# A nanobody on the helix and strand of subtilisin inhibitor 1

The nanobody covers a patch of subtilisin inhibitor 1, from the grass family (Poaceae), made up of one face of a helix, the strand that follows it and nearby loops.

Target sequence: MEGSLMREKAGPPAPHHQNQKTSWPEVVGMPATPAVAKIMGDRPDVAVEVLPPGTHLLPGANPLRVRVFINGLGTVAKVPHVG

Starting nanobody: EVQVVESGGGLVQPGGSLRLSCAASGFTFSSSFIAIGWYRQAPGNQHERVAIIFRDGSTEYPDSVKGRFTISRDNAKNTGYLQMNSLKSEDTAVYYCATKTLASGYIYKTYWGQGTQVTVSS

Predicted complex (target, then binder):
């Protein structure tokens, strides 16, 4: 949404005119913080959820969300992707 | 609520310098902090990331500004900086600060400022 002075205004749209990245296989096995940094550097428009083991998830897809599942060692366990 | 305010833009001659500031509030820079980035957009052009500094202190710059721009931050002041030297007419743009941090619970978001105009003209 645009136009409101009271809303956090998105800066330049993160999407280029080129295809946007939707998957980060390269971060599997990384610690969570560097993985989040990579994802948010590539896609500043998404929110990133870091989810430890056993996290209950609500169903549904979100084109502005990336879920990062970590294992007991605090490293990325599954390929993060938009949704 | 997290807020981000840019300042330091203005009119400068080619070869000049400016320092942009990005004051953040509503969070601390400690363990919740991921990165501060600076982006720019000129009318009719694509937006471009011109600098990013991560929590571990590492930085990235595109070739277009490498050697001329330096990003830094001051954790005590909750403020990021972009030192721009040897400015050229092609650096004319609106510059936006983007702070990447924990918003709530397990959720990280980017918070953007309103932008500050930089104009390099003789």
């Amino acid at each position: 949404m645009e136009g409101s002075l009271m809303r956090e205004k998105a800066g330049p749209p993160a999407p280029h005119h080129q295809n946007q990245k939707t998957s980060w296989p390269e971060v599997v096995g990384m610690p969570a913080t560097p993985a989040v940094a990579k994802i948010m550097g590539d896609r500043p428009d998404v929110a990133v959820e870091v989810l430890p083991p056993g996290t209950h998830l609500l169903p549904g897809a979100n084109p502005l969300r990336v879920r990062v599942f970590i294992n007991g060692l605090g490293t990325v366990a599954k390929v993060p992707h938009v949704g | 609520e997290v807020q981000v305010v840019e300042s330091g833009g203005g009119l400068v001659q080619p070869g000049g310098s400016l320092r942009l500031s990005c004051a953040a509030s509503g969070f601390t820079f400690s363990s919740s902090f991921i990165a501060i980035g600076w982006y720019r957009q000129a009318p009719g052009n694509q937006h471009e990331r011109v600098a990013i500094i991560f929590r571990d202190g590492s930085t990235e710059y595109p070739d277009s500004v490498k050697g001329r721009f330096t990003i830094s931050r001051d954790n005590a002041k909750n403020t990021g900086y972009l030192q721009m030297n040897s400015l050229k007419s092609e650096d004319t743009a609106v510059y936006y600060c983007a702070t990447k941090t924990l918003a709530s619970g397990y959720i990280y978001k980017t918070y953007w400022g309103q932008g500050t105009q930089v104009t390099v003209s003789s």

All structures and outcomes here are computed predictions rather than assay results. Residues are numbered sequentially along each chain, without an antibody numbering scheme. Each variant is made from, and compared with, the best design so far, called the parent.

## The helix face and the strand edge

Problem 1. Binder Phe54, in CDR2, rests on target Ala37. Binder Tyr106, in CDR3, pairs backbones with target Val50 and lies against Val50 and Pro52. Is Phe54→Pro + Tyr106→Ser predicted to outperform the parent?

Solution. Yes, it is, and it becomes the parent. Pro54 still meets Ala37. Ser106 gives up Pro52 but keeps the Val50 contacts and adds a hydrogen bond to that backbone. Binder Tyr39 and Arg49 now reach target Gly41, and Arg49 forms a salt bridge with target Asp42, while binder Trp112 leaves target Gly11. Smaller side chains may let the framework settle closer, though neither substitution can be credited alone.

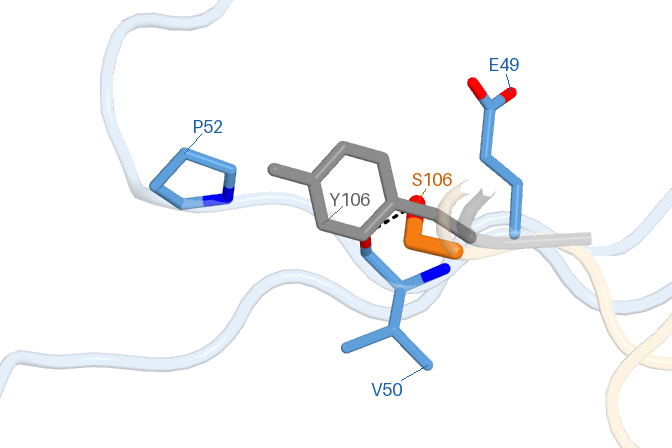
Tyr106→Ser, with the old side chain gray, the new one orange, and target Glu49, Val50 and Pro52 blue. The close-ups each come from a single predicted structure, whose polar contacts are dashed; the text follows the consensus of the predictions, so the two can differ.

Problem 2. Binder Ile34, in CDR1, sits against Val36 and Ala37 of the target helix. If Ile34→Leu were built, would it beat the parent?

Solution. Probably not; it is predicted to fall far short. Leu34 touches target Thr33 and Val36 and loses Ala37. Moving the branch one carbon outward apparently spoils the fit, even at the same size.

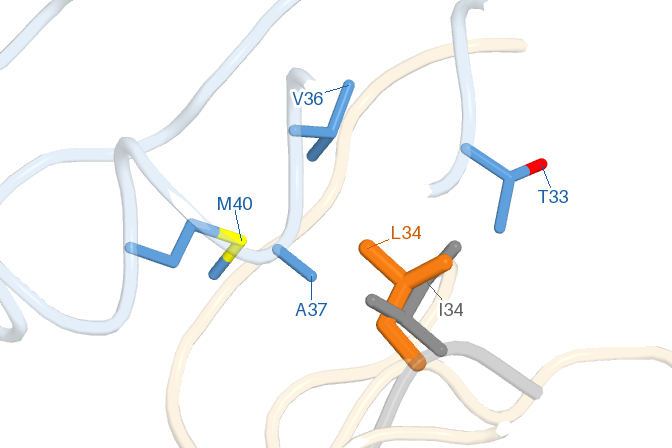
Ile34→Leu beside target Thr33, Val36, Ala37 and Met40.

Problem 3. Binder Lys109, in CDR3, lies against Ala47 of the target strand. How does Lys109→Ile affect recognition?

Solution. Predicted recognition suffers greatly, and no reliable bound arrangement emerges. Isoleucine, branched next to the backbone, may fit poorly where flexible lysine lay, or the charge may matter.

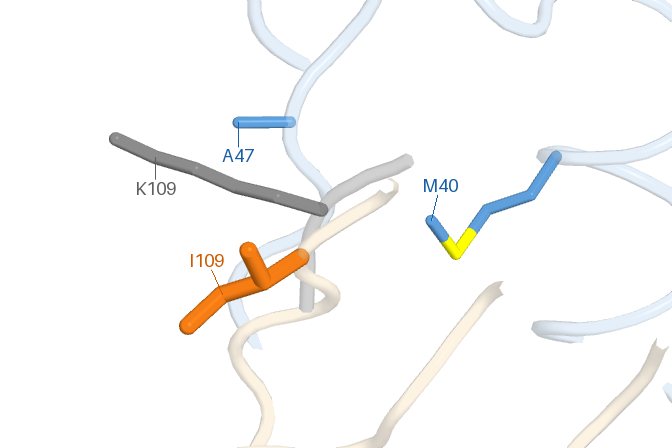
Lys109→Ile laid onto the parent's pose, with target Met40 and Ala47.

Problem 4. Binder Arg55, in CDR2, only grazes target Thr33, while binder Lys109 contacts target Ala47. Is it correct to say that Arg55→Asn + Lys109→Leu outperforms the parent?

Solution. No; it is predicted to underperform. Both new residues keep the old contacts. Binder Tyr39 gains a hydrogen bond to the backbone of target Met40, but binder Ile34 loses target Ala37. Together with the isoleucine result, this suggests that lysine suits position 109, although Asn55 may share the blame.

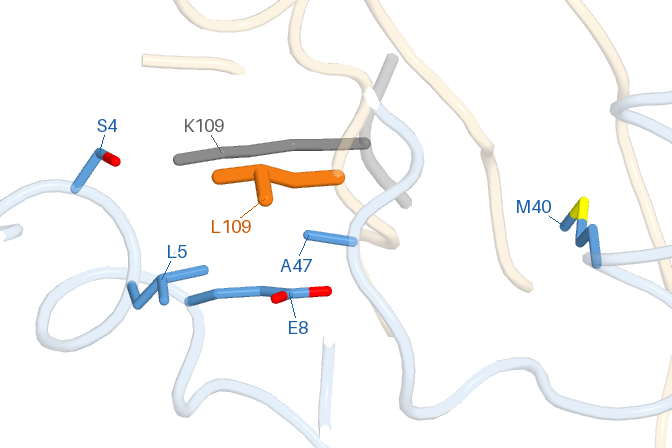
Lys109→Leu with target Ser4, Leu5, Glu8, Met40 and Ala47.

## CDR3 along the strand, CDR1 at the helix

Problem 5. Binder Ser106 touches target Val50 and hydrogen-bonds to its backbone. Would Ser106→Thr, if made, beat the parent?

Solution. Probably not; they are predicted to be about even, so serine stays. Thr106 keeps the same contacts, while binder Arg49 stops packing against target Gly41. The added methyl group seems to offer little.

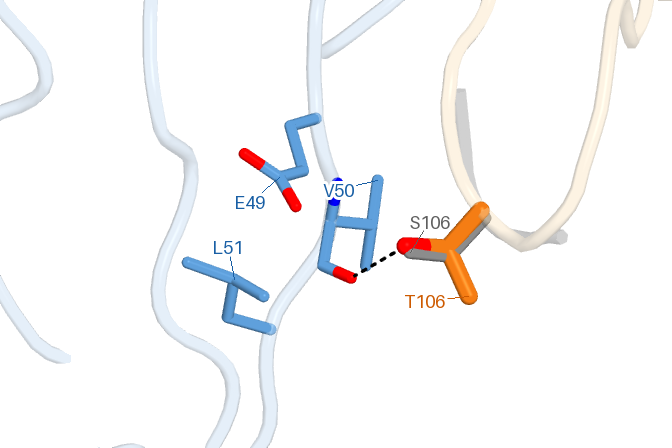
Ser106→Thr next to target Glu49, Val50 and Leu51.

Problem 6. In CDR3, binder Tyr108 covers target Val36, Met40 and Val50 and pairs backbones with Val48. Binder Thr110 touches target Pro44 and hydrogen-bonds to its backbone. What does Tyr108→Lys + Thr110→Gln do to recognition?

Solution. Modelled recognition drops sharply, and the nanobody cannot be placed with confidence. Lysine would bring a charge to a hydrophobic patch, and glutamine may be too long for threonine's hydrogen bond. Either or both could be responsible.

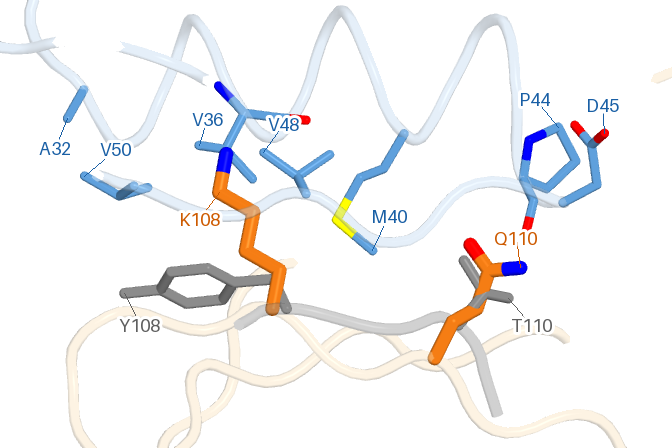
Tyr108→Lys + Thr110→Gln laid onto the parent's pose, near target Val36, Met40, Pro44, Val48 and Val50.

Problem 7. Binder Ile34 nestles against target Val36 and Ala37. Is it fair to expect Ile34→Trp to outperform the parent?

Solution. No; it is predicted to do far worse, with no dependable binding geometry. The indole ring is probably too bulky for the space against the helix.

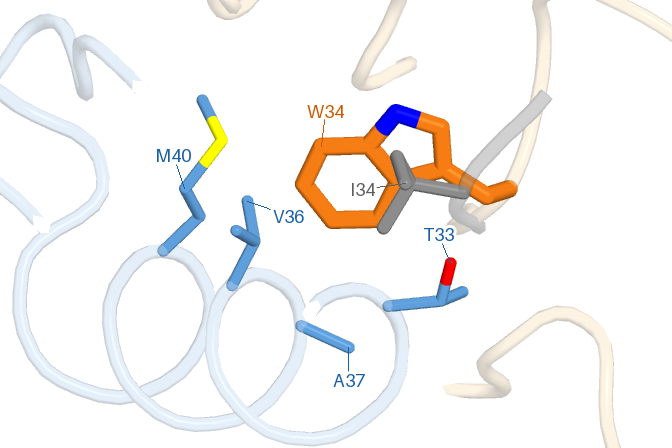
Ile34→Trp with target Thr33, Val36, Ala37 and Met40.

Problem 8. In CDR3, binder Lys100 touches target Met40 and hydrogen-bonds to its backbone, as binder Ser106 does with target Val50. Assuming Lys100→Tyr + Ser106→Met were built, would it beat the parent?

Solution. Probably not; the prediction puts it far behind. Both positions keep their packing, and Met106 keeps the backbone pairing, but their other hydrogen bonds disappear. Binder Ile34 gains contact with target Thr33. A rigid ring at 100 may sit badly at the end of the helix, but the two effects cannot be separated.

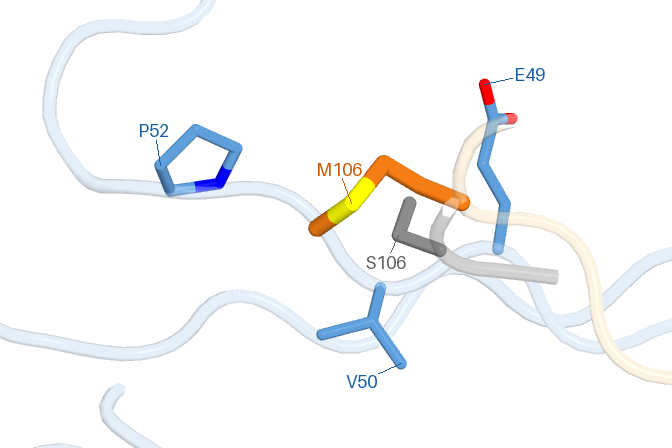
Ser106→Met beside target Glu49, Val50 and Pro52.

Problem 9. Binder Ser106 holds target Val50 through packing, backbone pairing and a further hydrogen bond. How does Ser106→Ile change recognition?

Solution. Predicted recognition looks essentially the same, and the parent stays. Ile106 keeps the pairing, loses the further bond and leans on target Leu51 instead, while binder Ile107 loses target Glu49. The backbone pairing seems to matter more here than serine's hydroxyl.

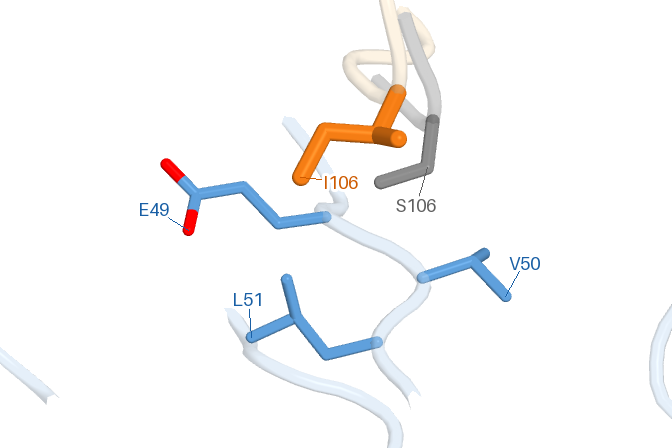
Ser106→Ile with target Glu49, Val50 and Leu51.

Problem 10. Binder Tyr108 spans target Val36 and Met40 on the helix and Val50 on the strand. Is it correct that Tyr108→Met outperforms the parent?

Solution. No; it is predicted to underperform by a wide margin, and its placement becomes uncertain. Hydrophobicity alone appears insufficient, perhaps because a slim, flexible chain cannot bridge helix and strand as a flat ring does.

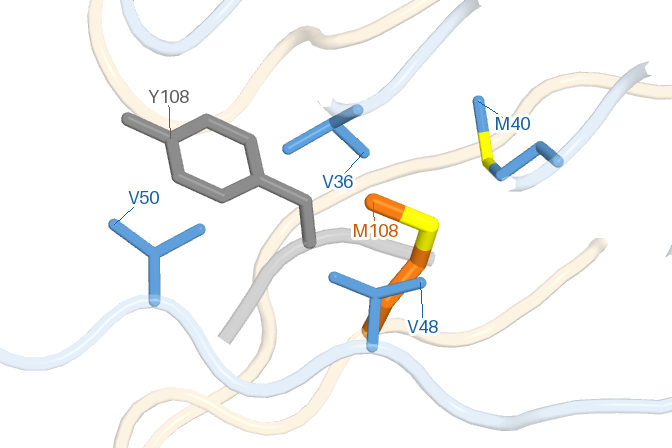
Tyr108→Met among target Val36, Met40, Val48 and Val50.

Problem 11. Binder Ile34 makes nonpolar contact with target Val36 and Ala37. Would a nanobody carrying Ile34→Ser beat the parent?

Solution. Probably not; it is expected to fall far short, and no trustworthy complex is modelled. Small, polar serine probably leaves the helix face uncovered. With leucine and tryptophan also disfavored, the site seems to select for shape as well as hydrophobicity.

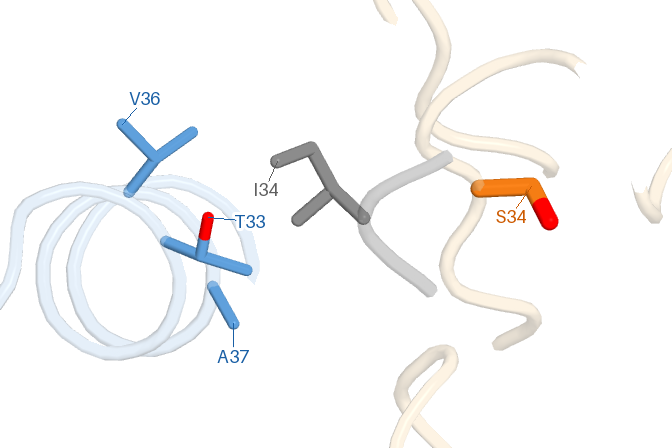
Ile34→Ser facing target Thr33, Val36 and Ala37.

Problem 12. Binder Phe33, in CDR1, has no consistent contact with the target. What is the effect of Phe33→Asp on recognition?

Solution. Computed recognition suffers. Asp33 makes no lasting contact either, so the contacts do not explain the result. Phenylalanine might help shape the loop that presents Ile34.

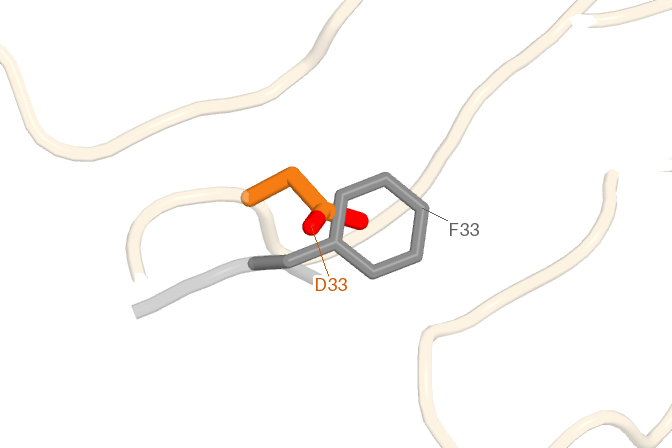
Phe33→Asp, with no target residue near enough to be drawn.

## The strand and the end of the helix

Problem 13. Binder Ser106 lies along the strand edge, hydrogen-bonded to target Val50. Can Ser106→Arg be said to outperform the parent?

Solution. Yes; it is predicted to bind better and becomes the parent. Arg106 keeps serine's contacts, and framework Gln46 of the binder gains one with target Gln18. Attraction to nearby target Glu49 could explain why arginine helps where threonine and isoleucine do not, but no salt bridge is seen.

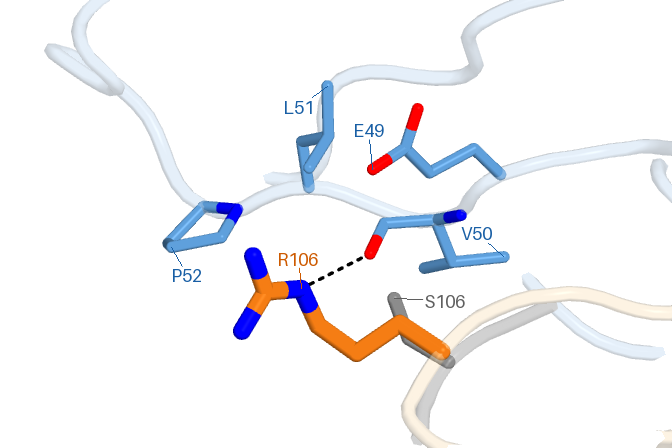
Ser106→Arg alongside target Glu49, Val50, Leu51 and Pro52.

Problem 14. Binder Ile107 rests on target Glu49, and binder Tyr108 on target Val36, Met40 and Val50. If built, would Ile107→Leu + Tyr108→Leu beat the parent?

Solution. Probably not; it is predicted to trail badly, without a well-defined position on the target. Losing the ring is a plausible cause, given Tyr108→Met, although Leu107 may contribute.

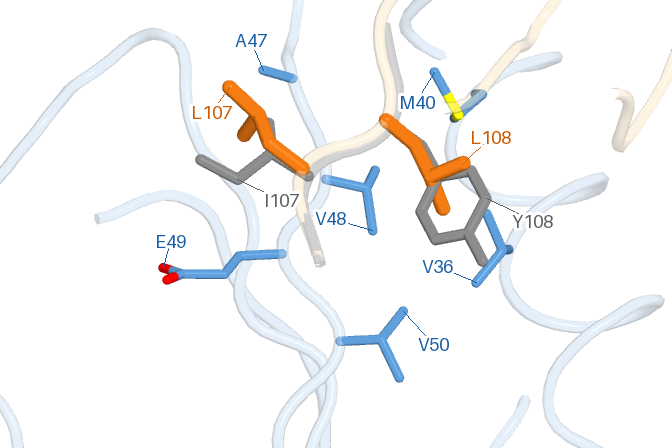
Ile107→Leu + Tyr108→Leu with target Val36, Met40 and Ala47 through Val50.

Problem 15. Binder Lys100 lies against target Met40 and donates a hydrogen bond to its backbone. How does recognition respond to Lys100→Leu?

Solution. Predicted recognition declines. Leu100 still touches Met40, without the hydrogen bond and with no new contact. Its shorter, branched chain may follow the end of the helix less well.

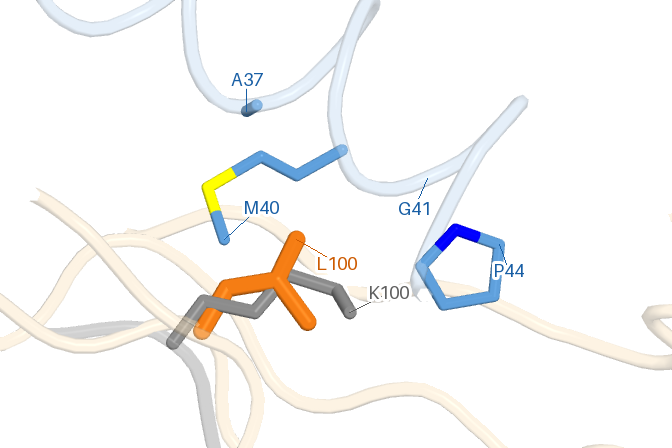
Lys100→Leu near target Ala37, Met40, Gly41 and Pro44.

Problem 16. Binder Ala35, in CDR1, just brushes target Ala37. Is it correct to say that Ala35→Phe outperforms the parent?

Solution. No; it is predicted to perform far worse, and no convincing bound arrangement is found. Light contact need not mean spare room, and the ring probably crowds the helix or neighboring binder residues.

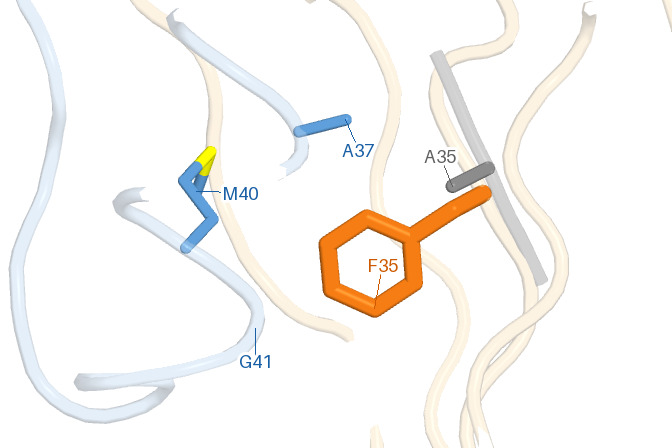
Ala35→Phe beside target Ala37, Met40 and Gly41.

Problem 17. Binder Lys100 meets target Met40 through both packing and a hydrogen bond. Assuming Lys100→Met were made, would it beat the parent?

Solution. Most likely, yes; predicted binding improves, and the substitution is kept. Met100 gives up the hydrogen bond but lies against both target Met40 and Gly41, while binder Gln46 loses target Gln18. Leucine also removes the charge and the bond, so methionine's advantage probably comes from its flexible, unbranched reach.

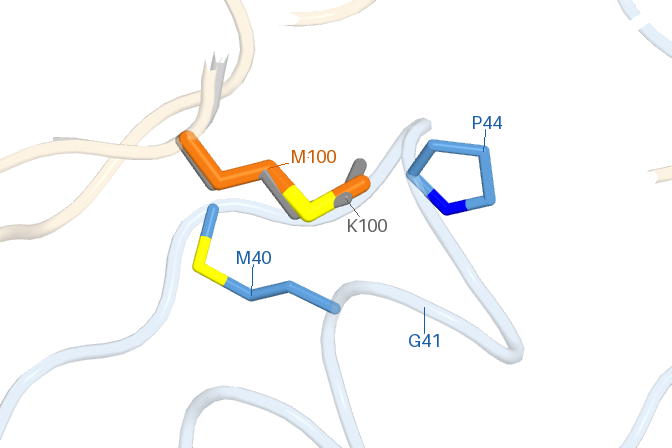
Lys100→Met with target Met40, Gly41 and Pro44.

Problem 18. Binder Arg106 now touches target Val50, Leu51 and Pro52, while binder Tyr108 covers target Val36, Met40 and Val50. What does Arg106→Trp + Tyr108→Trp do to recognition?

Solution. Modelled recognition suffers. The backbone pairing survives, but Trp106 shifts its packing to target Glu49 and Leu51, and Trp108 keeps Met40 while losing Val36 and Val50. Poorer coverage of that patch, the lost charge, or both may be the cause.

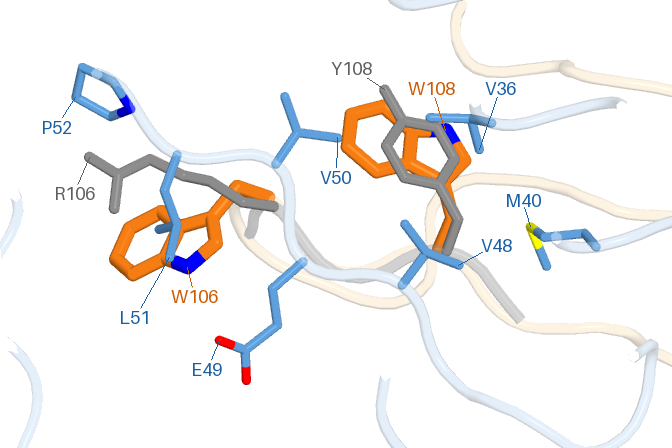
Arg106→Trp + Tyr108→Trp with target Val36, Met40 and Val48 through Pro52.

## The whole interface

The best design carries Phe54→Pro + Lys100→Met + Tyr106→Arg relative to the start. It is predicted to bind far better than the start, with a confidently modelled interface.

Its sequence: EVQVVESGGGLVQPGGSLRLSCAASGFTFSSSFIAIGWYRQAPGNQHERVAIIPRDGSTEYPDSVKGRFTISRDNAKNTGYLQMNSLKSEDTAVYYCATMTLASGRIYKTYWGQGTQVTVSS

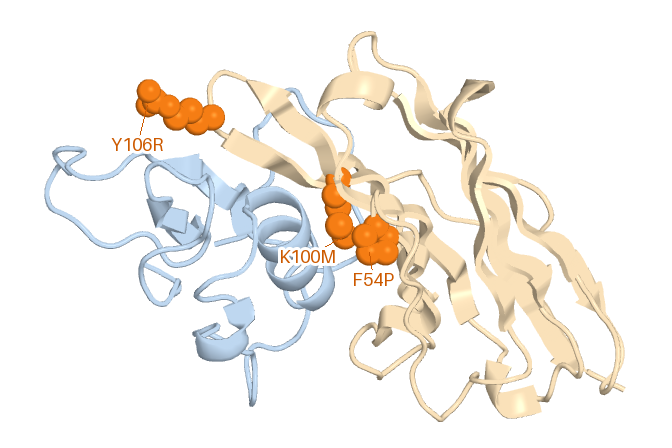
The final complex, with the target pale blue, the binder pale orange and the side chains that differ from the start as orange spheres.

The predictions favor a CDR3 that pairs its backbone with the target strand, binder 106 with target Val50 and binder 108 with target Val48. Beside that pairing, the target's hydrophobic surface calls for closely matched shapes: tyrosine at binder 108 across Val36, Met40 and Val50, and isoleucine at binder 34 against Val36 and Ala37.

At binder 100, flexible, unbranched methionine does best against target Met40 and Gly41. Binder 106 is more permissive, with serine, threonine and isoleucine about equal and arginine ahead. Lysine is favored at binder 109 and phenylalanine at 33. The best design also places Pro54 on target Ala37, Tyr39, Thr110 and Trp112 around target Pro44, and Arg49 against target Asp42, though none of these contributions is isolated.

The predictions argue against removing the ring at binder 108, changing the size or branching at 34, adding bulk at 35, placing aspartate at 33, and putting branched aliphatic side chains at 100 or 109.